Biochemist: A lone phenylalanine sits among the arginines, lysines and histidines of this site. The target is a DUF2218 domain-containing protein from Lentzea, possibly just one domain of it, and the design is a 63-residue minibinder.

The target sequence is: MTEFTSVGRSATDRASRYGSQLVKHFTHKDLEGSWEDTRGFVRFSLGLAEFEASSDALVMRVVCSSEEDVARLQDVVERHLVRFGTRDELTVTWS

The starting binder is: QMSVEELARELVRVFIELMKKGNEEKYDAAIFYLLMGIEALEKGPDVEEIRSAISYMKSYLNE

This is the structural model for those sequences.
């Protein structure tokens, strides 16, 4: 099985709050996921999104079965984070 | 069975309630879901999406 991954980073000193809000949003939509302490995940039909909060960033890792799905899942996660973080002008850099 | 007008009023009412809580997390949620509801109204309207936005905001009121 071939996995395609990408890692995104958003600089913020509110990483844990944004991460937990993202997971809460998607689990309210009945997707499988959880948030504990500084780490969490959400399982999409597109692939797996994993989140880790540090004192200065929210790190997001997407794991999918195709590059097309990576791009789609990146877009989903980024759009939601940026909207939650509008007041902080959050952005995401993917690699 | 709320009309579109009643749903729009409820969206704003819940938004106002959530903004009164004075918590940064709730501010971010309130803004997010108000925008979701506004976009749903613009789509002609998307009634179920408006209901979802209201439901999301209410989930924060009990925290």
């Amino acid at each position: 099985m071939t996995e395609f991954t990408s890692v995104g980073r958003s600089a913020t000193d509110r990483a844990s709050r944004y991460g937990s809000q993202l997971v809460k949003h998607f689990t309210h939509k009945d997707l499988e996921g959880s948030w504990e302490d500084t780490r969490g995940f959400v399982r999409f039909s597109l692939g797996l999104a994993e989140f880790e909060a540090s004192s200065d960033a929210l790190v997001m890792r997407v794991v999918c079965s195709s590059e097309e799905d990576v791009a789609r899942l990146q877009d989903v996660v980024e759009r939601h984070l940026v909207r939650f973080g509008t007041r902080d002008e959050l952005t995401v850099t993917w690699s | 069975q709320m009309s579109v007008e009643e749903l729009a009023r409820e969206l704003v009412r819940v938004f106002i309630e959530l903004m009164k809580k004075g918590n940064e997390e709730k501010y971010d949620a309130a803004i997010f879901y108000l925008l979701m509801g506004i976009e749903a109204l613009e789509k002609g309207p998307d009634v179920e999406e408006i209901r979802s936005a209201i439901s999301y905001m209410k989930s924060y009121l009990n925290e």

How do they meet?

Structural biologist: The structures and every gain or loss in binding are computed, with no measurement to confirm them. That phenylalanine is target F84, on a mostly helical, positively charged face. The binder's second helix lays F32 and Y33 against it and pairs E24, D28 and E39 with target arginines. Its third helix brings Y56 and Y60 alongside the target stretch from Q21 to K29. This is our first working design.

Biochemist: Where does the variant with E25N and Y27I stand relative to it?

Structural biologist: Behind it in predicted binding. Binder E25 rests against target R17 and Q21, with a backbone hydrogen bond to Q21, while Y27 only grazes target R87. The variant has no reliable placement. E25 has more to lose, but the two effects cannot be separated.

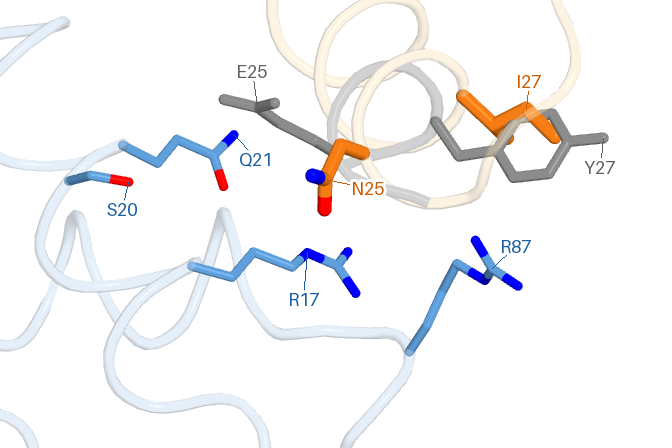
E25N and Y27I near target R17, Q21 and R87, with old side chains in gray, new ones in orange and target residues in blue. Here and below, any dashes link polar atoms that lie close in one sampled model; the discussion ignores those that don't recur across predictions.

Biochemist: Would D28S with Y56F make a stronger or a weaker candidate?

Structural biologist: Much weaker, the prediction suggests. Binder D28 forms a salt bridge with target R87, and Y56 hydrogen bonds to the backbone of target H25 while lying against H25, H28 and K29. The mutations remove a charge and a hydroxyl. Either could matter, and no dependable pose emerges to distinguish them.

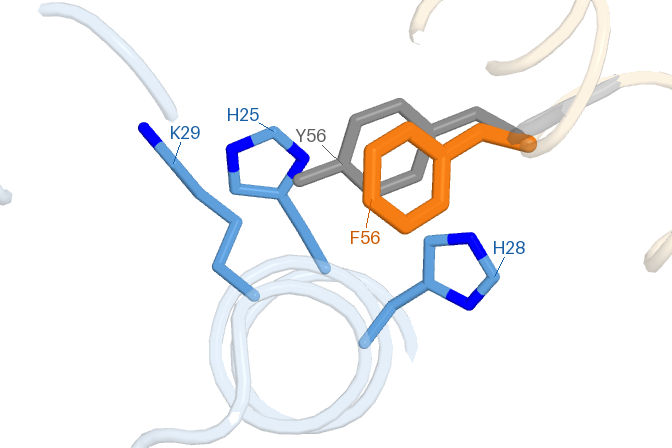
Y56F beside target H25, H28 and K29, overlaid on the earlier design's pose.

Biochemist: Suppose F32V and L35Q were present. Would this be a poorer binder?

Structural biologist: Yes, it is predicted to be far poorer. Binder F32 nestles among target H25, H80, R83 and F84, and L35 leans on R83. The new arrangement is uncertain. Valine is a poor helix former and glutamine makes a nonpolar contact polar, so either might contribute.

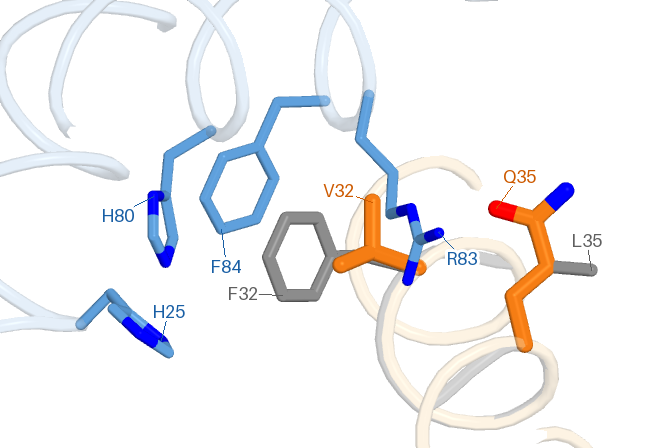
F32V and L35Q near target H25, H80, R83 and F84, overlaid on the earlier pose.

Biochemist: Where does E25T alone stand?

Structural biologist: Behind the working design, as computed. Its contacts are unresolved, but a short, branched threonine may be unable to lie along target R17 and Q21 as glutamate does.

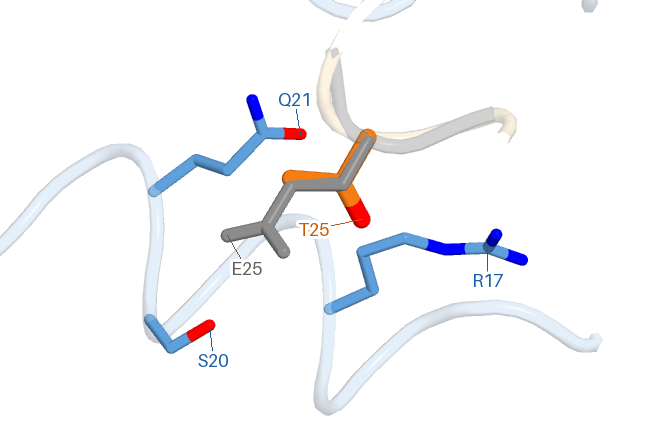
E25T beside target R17, S20 and Q21, superimposed on the earlier pose.

Biochemist: Is E25V with L35G a stronger or a weaker candidate?

Structural biologist: Much weaker, by prediction. Valine shortens the side chain facing target R17 and Q21, while glycine removes the one touching target R83 and may loosen the helix. Without a trustworthy pose, I cannot divide the blame.

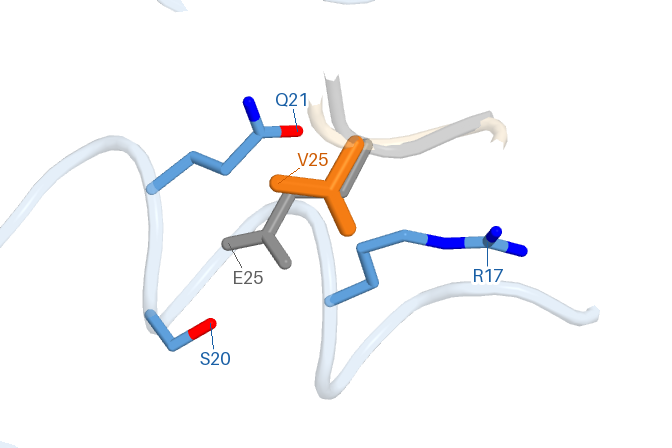
E25V near target R17, S20 and Q21, placed on the earlier pose.

Biochemist: Suppose the binder carried E24R and E39N. Would binding suffer?

Structural biologist: Yes, a large loss is expected. Binder E24 forms salt bridges with target R14 and R17, and E39 with target R83. The variant cannot be placed with confidence, but it puts a positive charge among arginines and neutralizes another acid, both plausibly costly on so basic a surface.

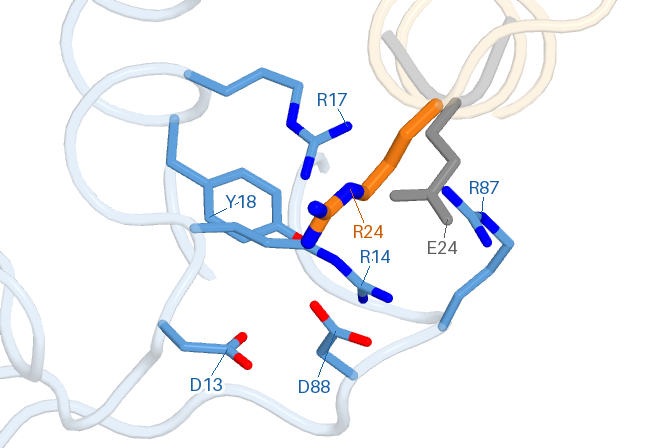
E24R among target R14, R17, Y18 and R87, overlaid on the earlier pose.

Biochemist: How does D28Y compare with the working design?

Structural biologist: It falls far behind in predicted binding. Tyrosine cannot replace the aspartate's salt bridge to target R87, and its ring may be too bulky here. That is inference, since its position is unsettled.

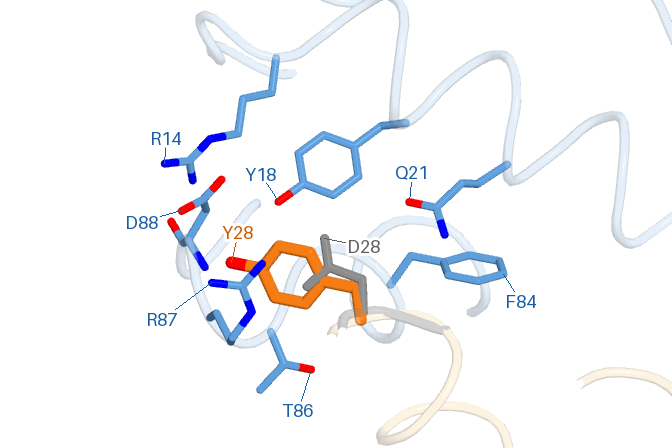
D28Y near target Y18, Q21, F84 and R87, superimposed on the earlier pose.

Biochemist: Would F32A with S59N be stronger or weaker?

Structural biologist: Much stronger, it seems from the prediction, and this becomes the working design. Binder A32 still touches target R83 and F84 but gives up H25 and H80. Binder N59 settles against target H28, which serine only brushed. Elsewhere, binder E25 gains a salt bridge to target K24 and I31 meets target T86, while Y56 loses its hydrogen bond to the target backbone. Perhaps the phenylalanine crowded the interface, though neither mutation is tested alone.

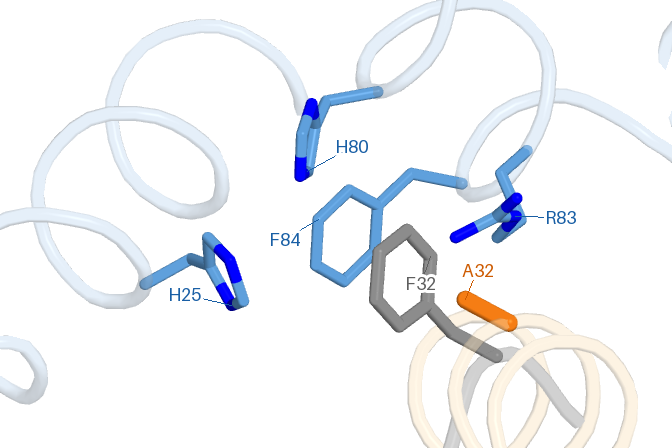
F32A facing target H25, H80, R83 and F84.

Biochemist: Suppose D28V were added. Would the binder be poorer?

Structural biologist: Yes, far poorer, as modelled. Binder D28 now pairs with both target R17 and R87. Valine yields no convincing pose, and since it is much smaller than tyrosine, lost charge explains the results at this position better than bulk alone.

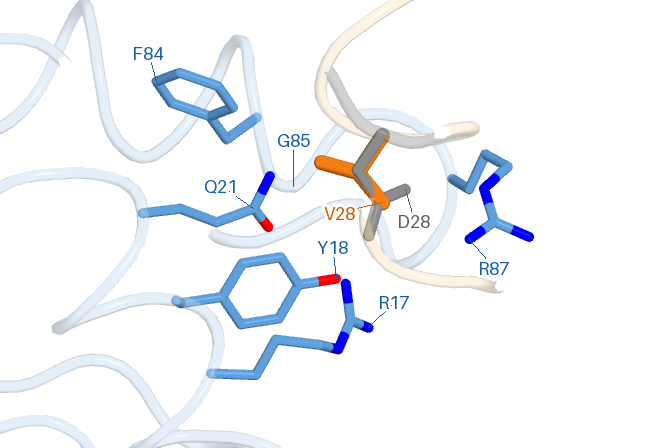
D28V near target R17, Y18 and R87, placed on the earlier pose.

Biochemist: Where does Y56E stand?

Structural biologist: Far ahead in predicted binding, so it joins the working design. The tyrosine lay across target H25, H28 and K29, whereas glutamate concentrates on H28, touching it and forming a hydrogen bond. Binder M36 also comes to rest on target H25, R83 and F84. A slimmer, acidic side chain may suit this basic edge and let the neighboring helix seat better.

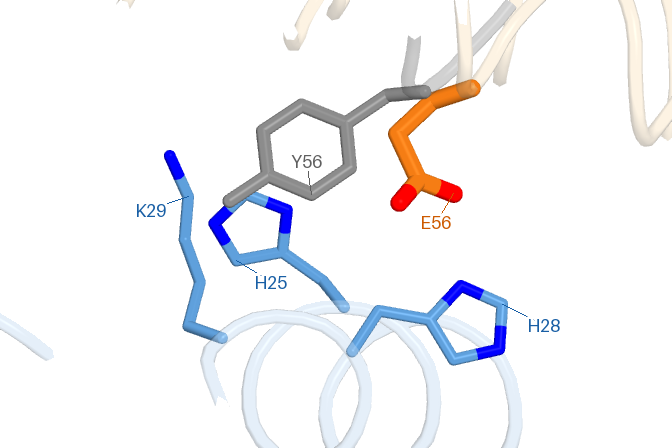
Y56E beside target H25, H28 and K29.

Biochemist: Would E49Q with Y60Q be a stronger or a weaker candidate?

Structural biologist: Much weaker, as computed. Binder E49 has a salt bridge to target K29, but Q49 finds no lasting partner. Binder Y60 hydrogen bonds to target Q21 and lies against K24, whereas Q60 merely skims K24. Binder E25 also loses its packing against target Q21, and D28 its hydrogen bond to target Y18. Both mutations remove contacts, so both may contribute.

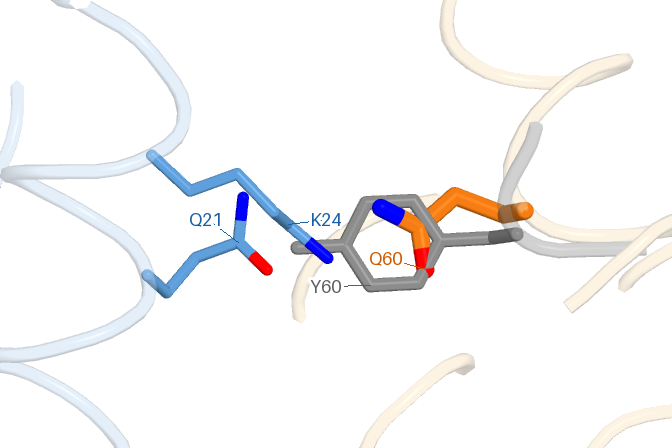
Y60Q beside target Q21 and K24.

Biochemist: Suppose E24Q were the only mutation. Would binding be poorer?

Structural biologist: Yes, far poorer in the prediction. Binder E24 pairs with target R14 and R17 and has a backbone hydrogen bond to R87. Glutamine is almost the same size yet gives no reliable pose, which points to the charge as the essential feature.

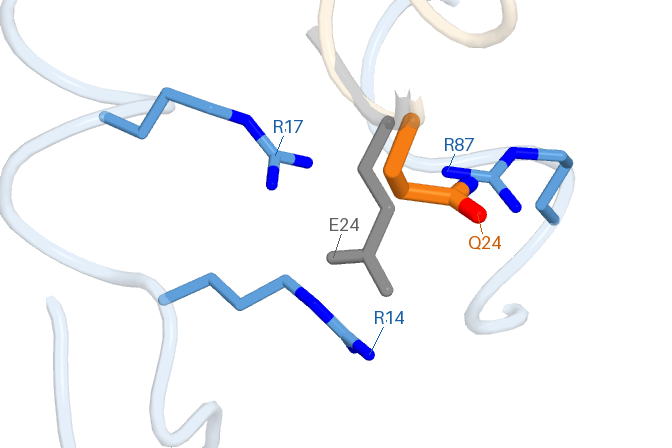
E24Q near target R14, R17 and R87, overlaid on the earlier pose.

Biochemist: Where does Y33H fall relative to the working design?

Structural biologist: Behind it, by prediction. Histidine keeps the contact with target F84 but loses tyrosine's hydrogen bond and packing with target H25. Binder E25 trades contact with target R17 for a salt bridge to K24, D28 loses its bond to target Y18, and M36 leaves target F84. The smaller ring apparently cannot span the same patch.

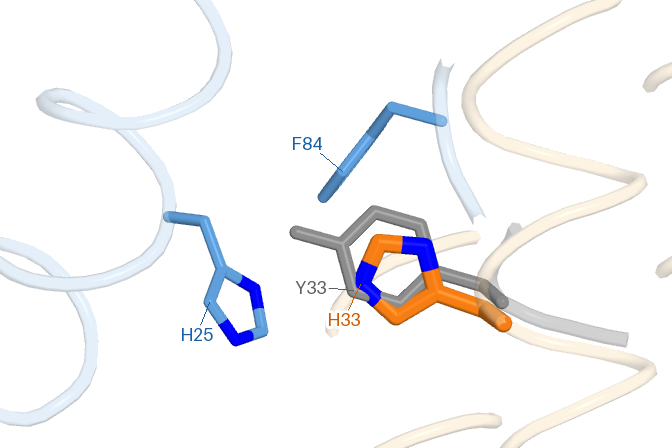
Y33H beside target H25 and F84.

Biochemist: Is M36I with Y60Q stronger or weaker?

Structural biologist: Much weaker binding is expected. Branched isoleucine may not follow methionine's path among target H25, R83 and F84, and the binder tyrosine facing target Q21 and K24 is gone again. The geometry is uncertain. Y60Q appears in both this loss and the one with E49Q, which is suggestive but does not isolate it.

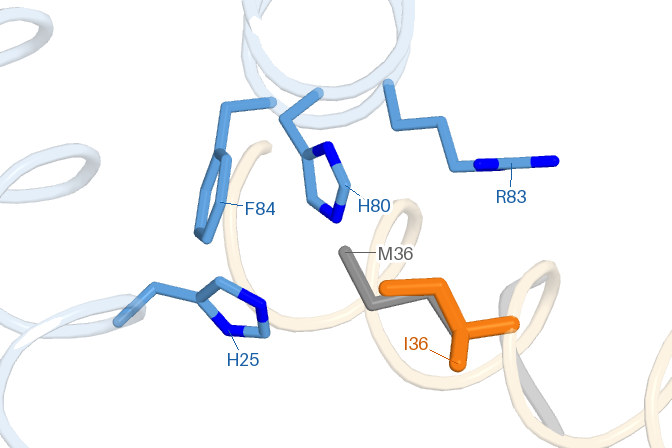
M36I among target H25, H80, R83 and F84, superimposed on the earlier pose.

Biochemist: Suppose E25D were present. Would that make a poorer binder?

Structural biologist: Yes, a far poorer one, as modelled. Aspartate stays against target R17, even adding a salt bridge, and keeps the backbone hydrogen bond to target Q21. However, it no longer packs against Q21, and binder Y60 loses its hydrogen bond to that residue. Charge alone seems insufficient here, and glutamate's length probably matters.

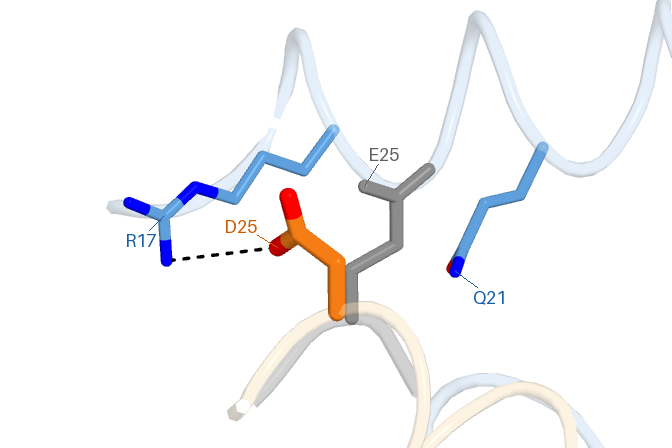
E25D beside target R17 and Q21.

Biochemist: Where does Y27M with E63Q stand?

Structural biologist: Ahead in predicted binding, and both mutations enter the working design. Binder M27 lies against target R87, as Y27 does by this stage. Binder Q63 gives up the salt bridge to target K24 and hardly reaches it, while L35 gains contact with target R83. These contacts do not clearly explain the improvement or show which mutation supplies it.

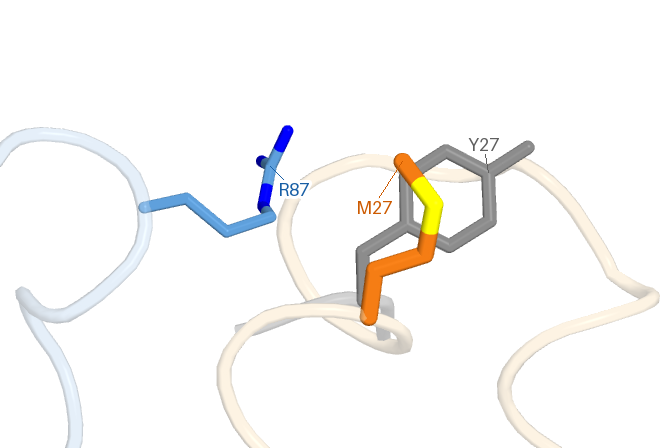
Y27M beside target R87.

Biochemist: Would S52Q be stronger or weaker?

Structural biologist: Neither; it is predicted to be about equivalent, so the working design keeps serine. Binder S52 hydrogen bonds to target K29, while glutamine makes only a glancing contact. That bond may count for little, perhaps because binder E49 also engages the lysine.

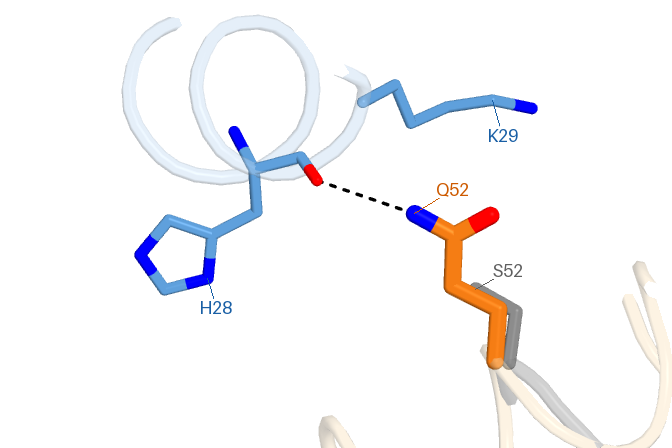
S52Q near target H28 and K29.

Biochemist: Suppose Y33E were introduced. Would binding be poorer?

Structural biologist: Yes, the computed loss is large. Binder Y33 covers target H25 and F84 and hydrogen bonds to H25, whereas the glutamate variant has no well-defined pose. Even on a basic target, this patch seems to prefer a large aromatic ring to another acid.

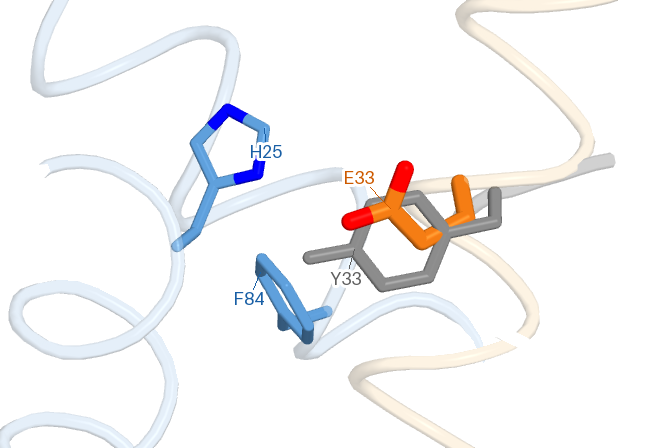
Y33E near target H25 and F84, placed on the earlier pose.

Biochemist: How does E24Q with E25Q compare with the working design?

Structural biologist: It is far behind, by prediction. The mutations neutralize the acids facing target R14, R17 and Q21, and no credible placement results. E24Q alone already brings a large loss, so this says little about E25Q.

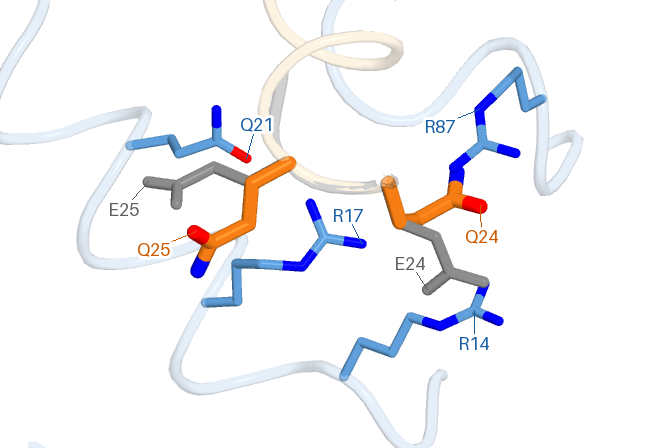
E24Q and E25Q near target R14, R17, Q21 and R87, overlaid on the earlier pose.

Biochemist: Which design comes out best overall?

Structural biologist: The one carrying Y27M, F32A, Y56E, S59N and E63Q. It is predicted to bind far better than the start, and its interface is modelled with confidence.

Its sequence is: QMSVEELARELVRVFIELMKKGNEEKMDAAIAYLLMGIEALEKGPDVEEIRSAISEMKNYLNQ

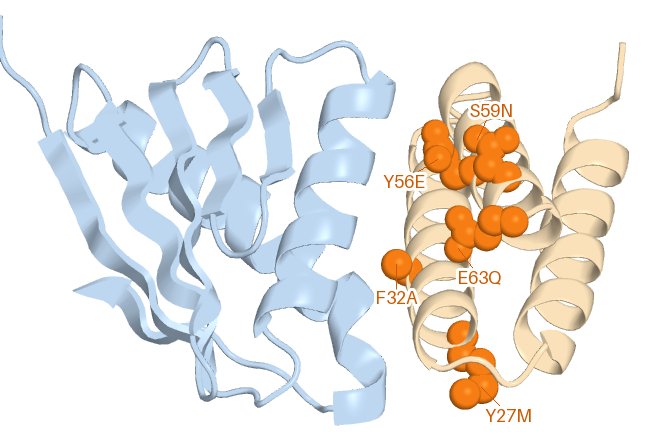
The whole final complex, with the target in pale blue, the binder in pale orange and side chains that differ from the start as orange spheres.

Biochemist: So what does this target want from a binder?

Structural biologist: The predictions favor well-placed acids around a compact nonpolar center. On the binder's second helix, E24 pairs with target R14 and R17, and D28 with target R17 and R87 while hydrogen bonding to Y18. Single mutations support both. Binder position 25 does best as glutamate, long enough to lie along target R17 and Q21. Binder E39 pairs with target R79 and R83, though its contribution is never isolated.

Around target F84, the favored binder combination is a small A32, an aromatic Y33 that also reaches target H25, and a flexible M36. Binder M27, I31 and L35 add nonpolar contact along target R83, T86 and R87. On the third helix, glutamate is strongly favored over tyrosine at position 56, opposite target H28. The best design also keeps E49 opposite target K29 and Y60 against target Q21 and K24, while position 52 accepts serine or glutamine.

The predictions argue against removing the charge from binder E24 or D28, shortening E25, or replacing Y33 with histidine or glutamate. With less certainty, because those mutations come in pairs, they also discourage disturbing binder L35, M36 or Y60, or restoring the bulky ring at position 32.